The target is a DUF503 domain-containing protein from a Deltaproteobacteria bacterium.

Target sequence: MVIGTLKVQVRIEGSRSLKDKRRVLKSVKDRISNMNIATAEVEDQELWQVSTLGFATVSNDPGHANSTMDHLMNLLMRHPGMDIVDSHLEIVHL

Starting binder sequence: MSSSSAERRARMRSRRRKFKTLMKLLRKIFGGNPELDEFEAKYNALFDQFEKANEGTLEEIEKEIDSLDKEFVEQVREMQKEKQ

Folding the sequences together gives this model.
């Protein structure tokens, strides 16, 4: 059993309000809704153009956890209107 | 393949740091959760016991932490199902 985690800081240059930011974050959440990933904004809630997102997934297979997180990173890197500033991936074996 | 006491303590310090980082992130993702509070208390008690223990008892405490890991993962799996 493993817990895969990803923490990503993103910049949303086009955002002019918290409402604008929330719209972009909701579109990310919707796109990953079938990926067995729990997510939330974990830092920078008060900022209009920056967000730190946390993601977690539990899997029986470290390879599956890695594939899930790789797919997630690719989705985030390609998401329109959002740029990745920093990321930290960890696969925790328990 | 035996580990020295110093090596065992160094590995446990690293393990404690990884748990702390993981728990901090999980609390932000899943929100306040009494089950996570209970696990964190149990882990901290065992990590503290390990730090203070004599060489003869380190392995026993480590095995208790290993057992707690299995319970913890199942709790996180249940929380993930509920959030989905």
């Amino acid at each position: 059993m493993v817990i895969g985690t990803l923490k990503v800081q993103v910049r949303i240059e086009g955002s002019r309000s918290l409402k604008d930011k929330r719209r972009v974050l909701k579109s990310v959440k919707d796109r990953i809704s079938n990926m067995n990933i729990a997510t939330a904004e974990v830092e920078d809630q008060e900022l209009w153009q920056v967000s730190t997102l946390g993601f977690a997934t539990v899997s029986n297979d470290p390879g599956h956890a890695n594939s899930t997180m790789d797919h997630l990173m690719n989705l985030l890197m390609r998401h329109p209107g959002m740029d990745i500033v920093d990321s930290h991936l960890e696969i925790v074996h328990l | 393949m035996s580990s020295s006491s110093a090596e065992r303590r160094a590995r446990m310090r690293s393990r404690r740091r990884k748990f702390k980082t993981l728990m901090k992130l999980l609390r932000k993702i899943f929100g306040g959760n009494p089950e996570l509070d209970e696990f964190e208390a149990k882990y901290n008690a065992l990590f503290d016991q390990f730090e203070k223990a004599n060489e003869g008892t380190l392995e026993e405490i480590e095995k208790e932490i290993d057992s707690l890991d299995k319970e913890f993962v199942e709790q996180v799996r249940e929380m993930q199902k509920e959030k989905q």

Every structure and binding effect described here is predicted by computation, not measured.

Problem. What does T21R/L25F, in the binder's first helix, do to the starting design?

Solution. The pair is predicted to strengthen binding and is kept. T21 has no steady contact, whereas R21 forms a salt bridge with target E90. L25 rests on target T5, and the larger F25 also covers K7, G54 and F55. Either the charge pairing or the broader packing could be responsible.

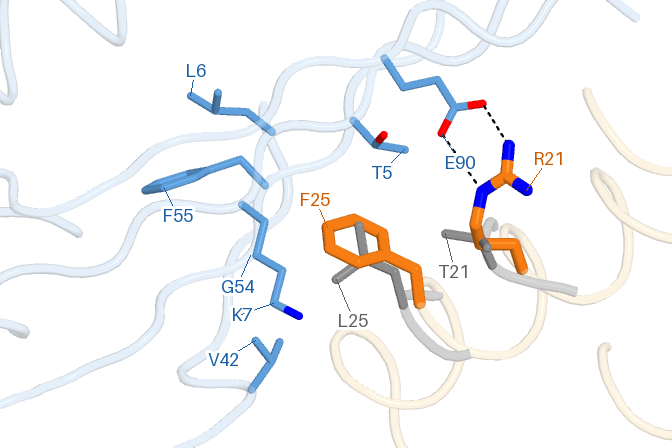
T21R/L25F beside target T5, K7, G54, F55 and E90, with old side chains gray, new ones orange and target residues blue. In every panel, a dashed line is a polar contact in that particular model; only those that persist from model to model count as bonds in the text.

Problem. How does K83Q, in the binder's third helix, compare with the best design so far?

Solution. It comes out ahead in the prediction and is carried forward. Like the lysine, Q83 hydrogen-bonds to the backbone of target T39, but it also packs against A38. The neutral amide probably sits more comfortably against this strand.

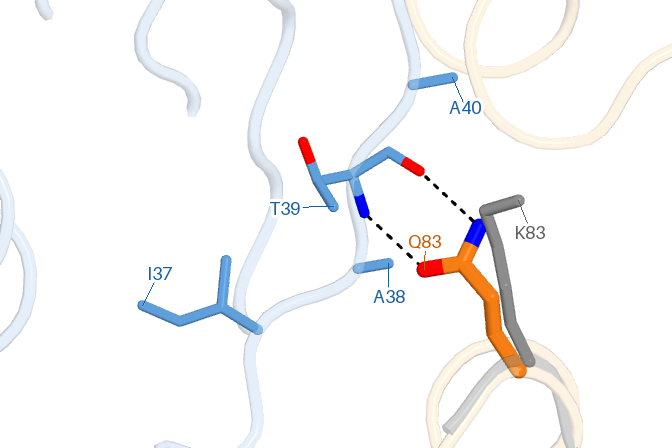
K83Q beside target A38 and T39.

Problem. What follows from F30I in the first helix?

Solution. The predicted effect is strongly negative. F30 lies against target A38, but isoleucine makes no steady contact, and binder I29 loses target A56. The shorter, branched side chain apparently lacks the ring's reach.

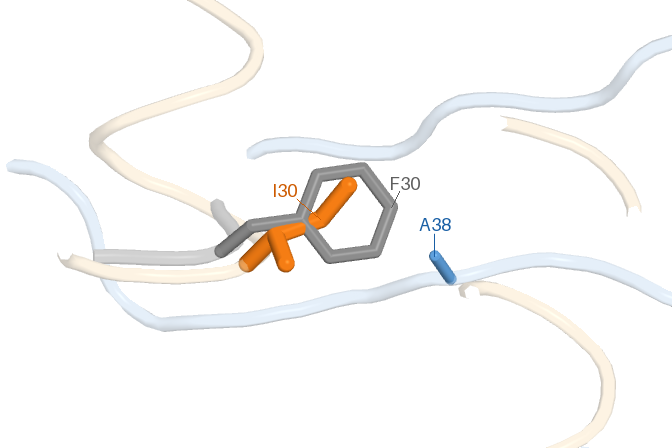
F30I beside target A38.

Problem. How does I29F/D69Y fare, with replacements in the first and third helices?

Solution. It is a much poorer predicted binder, with no reliable placement on the target. Binder I29 normally fits against target A38, T39, G54, F55 and A56, while binder D69 touches target L94. A ring may crowd the site around position 29, but neither replacement can be blamed separately.

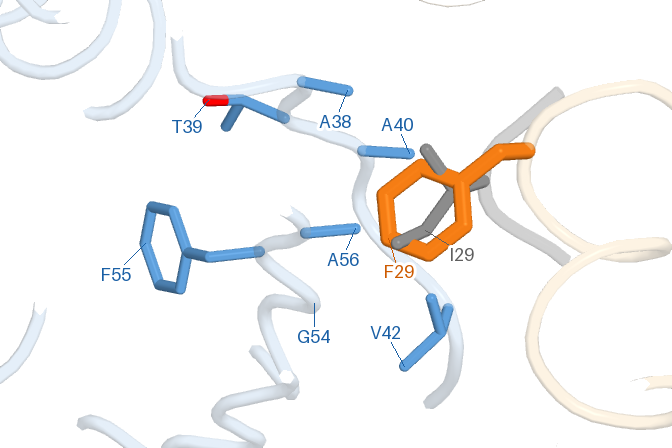
I29F beside target A38, T39, G54, F55 and A56.

Problem. What does D69W do by itself?

Solution. It gives a better predicted binder and joins the best design so far. The aspartate touches only target L94, whereas tryptophan packs on I3, V92, H93 and L94 and hydrogen-bonds to the backbone of M1. Binder R15 and K18 gain contacts nearby, although binder F72 and V73 lose target L94. The broad ring seems well suited to the largely nonpolar patch where the target's two ends meet.

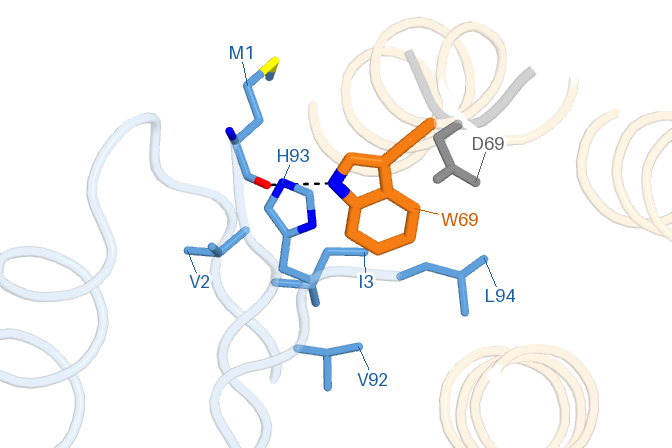
D69W beside target M1, I3, V92, H93 and L94.

Problem. What is the effect of Q75V/R77A in the third helix?

Solution. Predicted binding is about the same, so the pair is not kept. Position 75 has no steady contact either way. A77 still touches target V58 but gives up the arginine's hydrogen bond to N60, suggesting that this bond matters little.

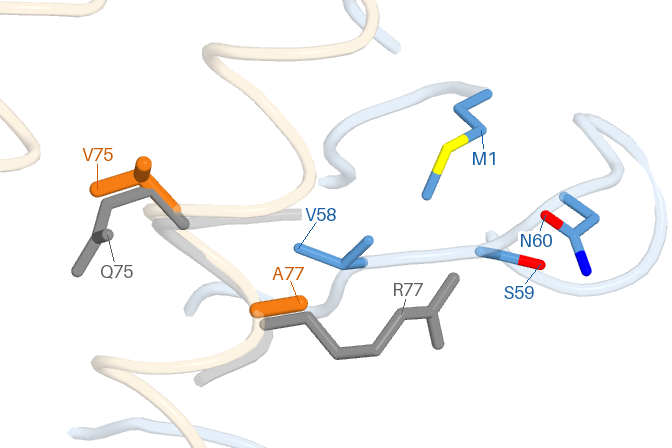
Q75V/R77A with target V58 and N60.

Problem. How does the design respond to L22A in the first helix?

Solution. It falls far behind in the prediction. Leucine spans target I3 and V92, while alanine reaches only I3. Despite some new contacts elsewhere, the salt bridge from binder K28 to target E43 also goes. Trimming the leucine probably leaves a gap in the hydrophobic packing.

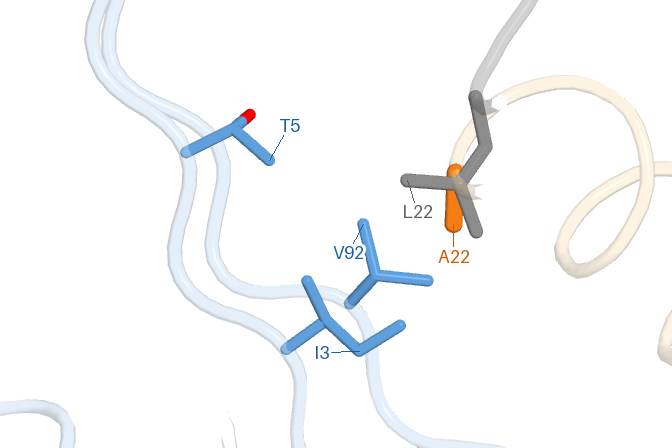
L22A beside target I3 and V92.

Problem. What happens with R21K/V76I, in the first and third helices?

Solution. The prediction is essentially level, and the best design so far stays. K21 keeps the salt bridge to target E90, and I76, like valine, packs on target I3 and V58. Both preserve the original chemistry, which may explain the tolerance.

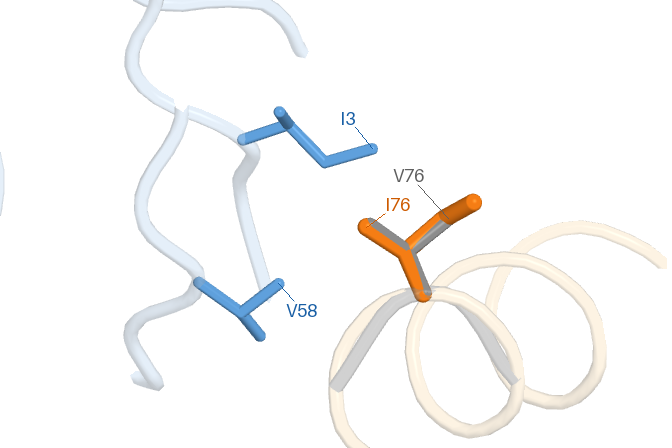
V76I beside target I3 and V58.

Problem. Where does R15M/Q80H, in the same two helices, leave the design?

Solution. The pair is predicted to weaken binding. M15 still packs on target L94 but loses arginine's bond to its backbone. H80 trades glutamine's hydrogen bonds with target N36 and V58 for a backbone bond to I37, and binder Q83 loses its contacts. Lost polar pairing at either site could account for the result.

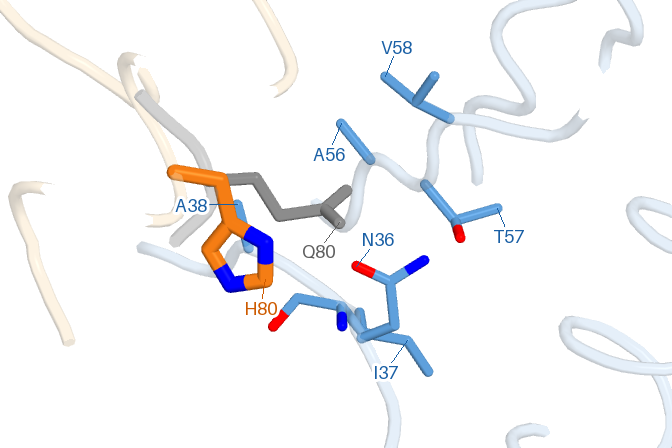
Q80H beside target N36, I37, A38 and V58.

Problem. What does F25Q/L26K do in the first helix?

Solution. Its predicted effect is very negative, and the binder's position becomes uncertain. Before the replacements, F25 covers target T5, K7, G54 and F55, and L26 grazes I3 and A56. Polar side chains are probably costly to bury against these strands, though this round cannot divide the cost between them.

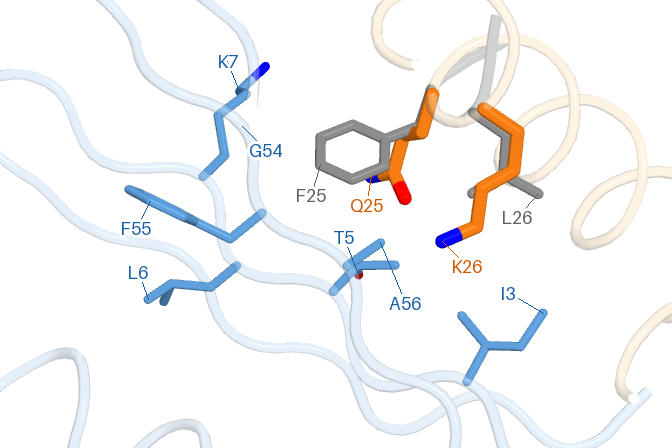
F25Q/L26K laid onto the earlier design's pose, beside target I3, T5, K7, G54, F55 and A56.

Problem. How does R15E/F19A, earlier in that helix, compare?

Solution. It is predicted to weaken binding greatly. R15 and F19 both contact target L94, and neither replacement does so steadily. Binder K18 and Y43 lose that residue too. Glutamate may be repelled by the target's terminal carboxylate, while alanine removes much of the nonpolar cover.

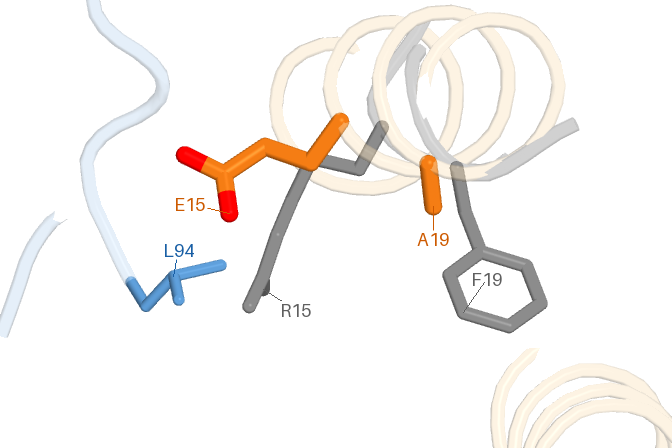
R15E/F19A beside target L94.

Problem. What comes of K28R in the first helix?

Solution. The predicted effect is roughly neutral, and the lysine stays. Arginine preserves both the packing on target V42 and the salt bridge to E43. It also approaches the positive target K7, which may offset any benefit.

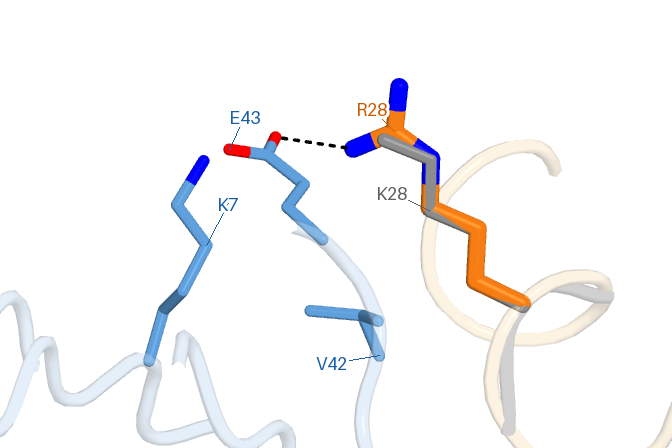
K28R beside target K7, V42 and E43.

Problem. How does I29W/V73I, in the first and third helices, fare?

Solution. It comes out far behind in the prediction, without a dependable bound arrangement, so the new contacts are unknown. The original I29 sits against target A38, T39, G54 and F55, and V73 against M1, I3 and V58. As with I29F, crowding at position 29 is plausible, but neither ring is tested alone.

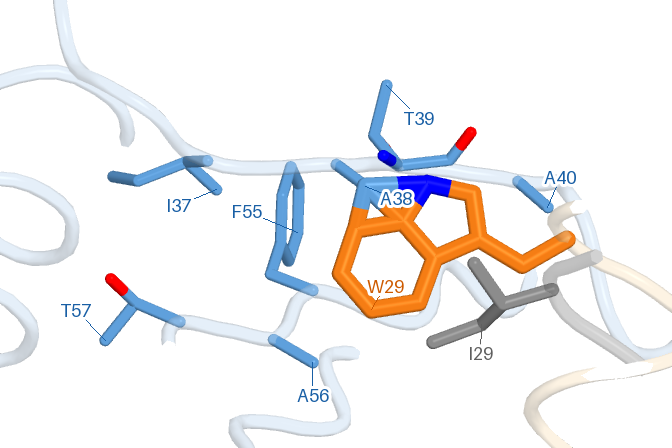
I29W beside target A38, T39 and F55.

Problem. What does L22N/Q83D do in those two helices?

Solution. This is a far poorer predicted binder. N22 gains a hydrogen bond to target E90 and keeps V92, but loses I3. D83 only brushes target A38 and T39, without glutamine's backbone bond. Together with L22A, this suggests that position 22 needs nonpolar bulk, although D83 may share the blame.

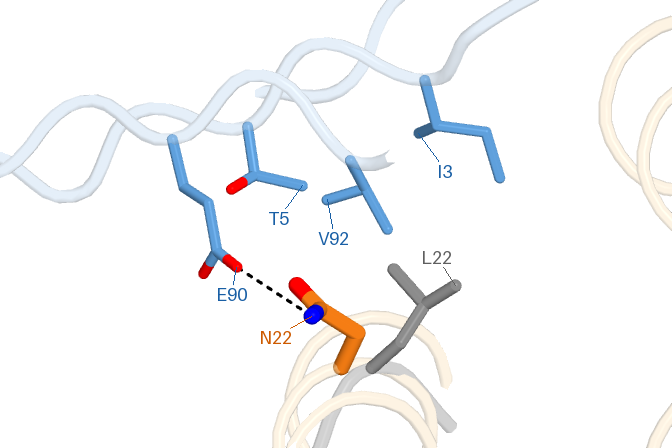
L22N beside target I3, E90 and V92.

Problem. What is the effect of K70T in the third helix?

Solution. Predicted binding hardly moves, and the replacement is not adopted. Both side chains merely graze target M1, so there is probably little to gain or lose.

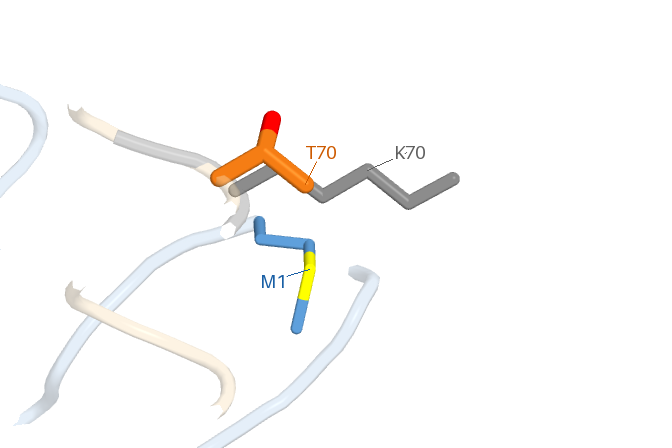
K70T beside target M1.

Problem. What follows from V73R/E74R in the same helix?

Solution. The predicted effect is sharply negative. R73 keeps target M1 and I3 and adds a backbone hydrogen bond to M1, but loses V58. R74 gives up the glutamate's contact with M1. Positive charge may be unwelcome beside this nonpolar patch and the target's amino terminus.

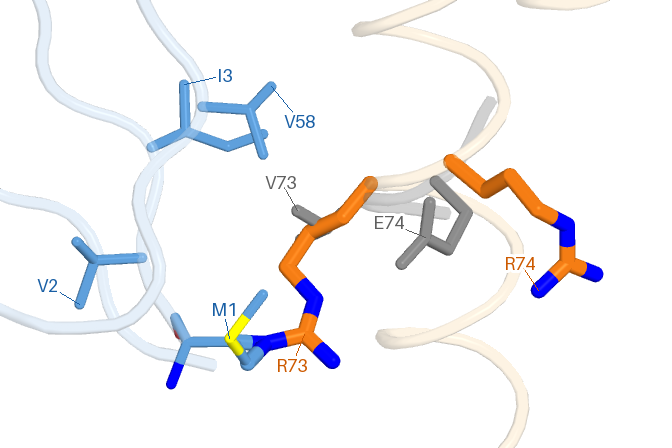
V73R/E74R with target M1, I3 and V58.

Problem. How does the design respond to F72Y, also in the third helix?

Solution. It is a poorer predicted binder. Phenylalanine packs on target I3, which tyrosine scarcely reaches. Binder W69 gains a backbone bond to target L94, but binder K18, F25 and Y43 lose contacts. The added hydroxyl may disturb the surrounding packing.

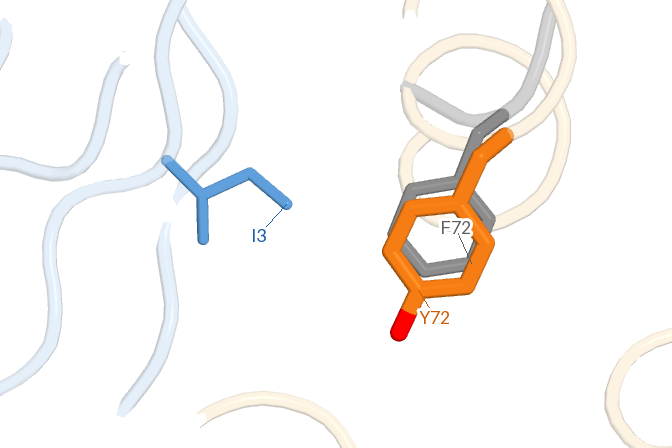
F72Y beside target I3.

The best design overall carries T21R/L25F/D69W/K83Q. It is a much better predicted binder than the start, with a confidently modelled interface.

Final binder sequence: MSSSSAERRARMRSRRRKFKRLMKFLRKIFGGNPELDEFEAKYNALFDQFEKANEGTLEEIEKEIDSLWKEFVEQVREMQKEQQ

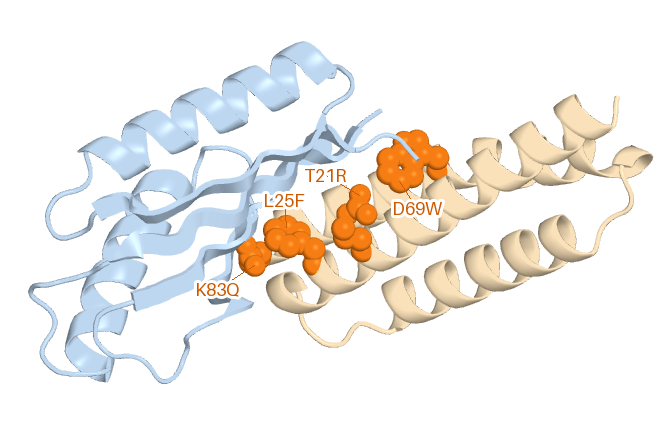
The final complex, with the target pale blue, the binder pale orange and side chains that differ from the start as orange spheres.

The predictions favor a binder that covers the target's strands and chain ends with well-fitted nonpolar side chains. That means binder L22 on target I3 and V92, F25 over T5, G54 and F55, I29 and F30 by A38, W69 across both termini, and F72, V73 and an aliphatic residue at 76 around I3.

Around this core, the predictions favor positive binder residues at 21 and 28, facing target E90 and E43, with lysine or arginine serving similarly. They also favor retaining binder R15 and F19 at target L94, and glutamines at binder 80 and 83 to bond with target N36, V58 and T39. Binder positions 70, 75 and 77 appear tolerant.

The clearest things to avoid are shrinking binder L22 or F30 and adding a hydroxyl to F72. Paired replacements also argue, less directly, against rings at 29, polar residues at 22, 25 and 26, and arginines at 73 and 74. In these predictions, a new hydrogen bond does not make up for lost packing.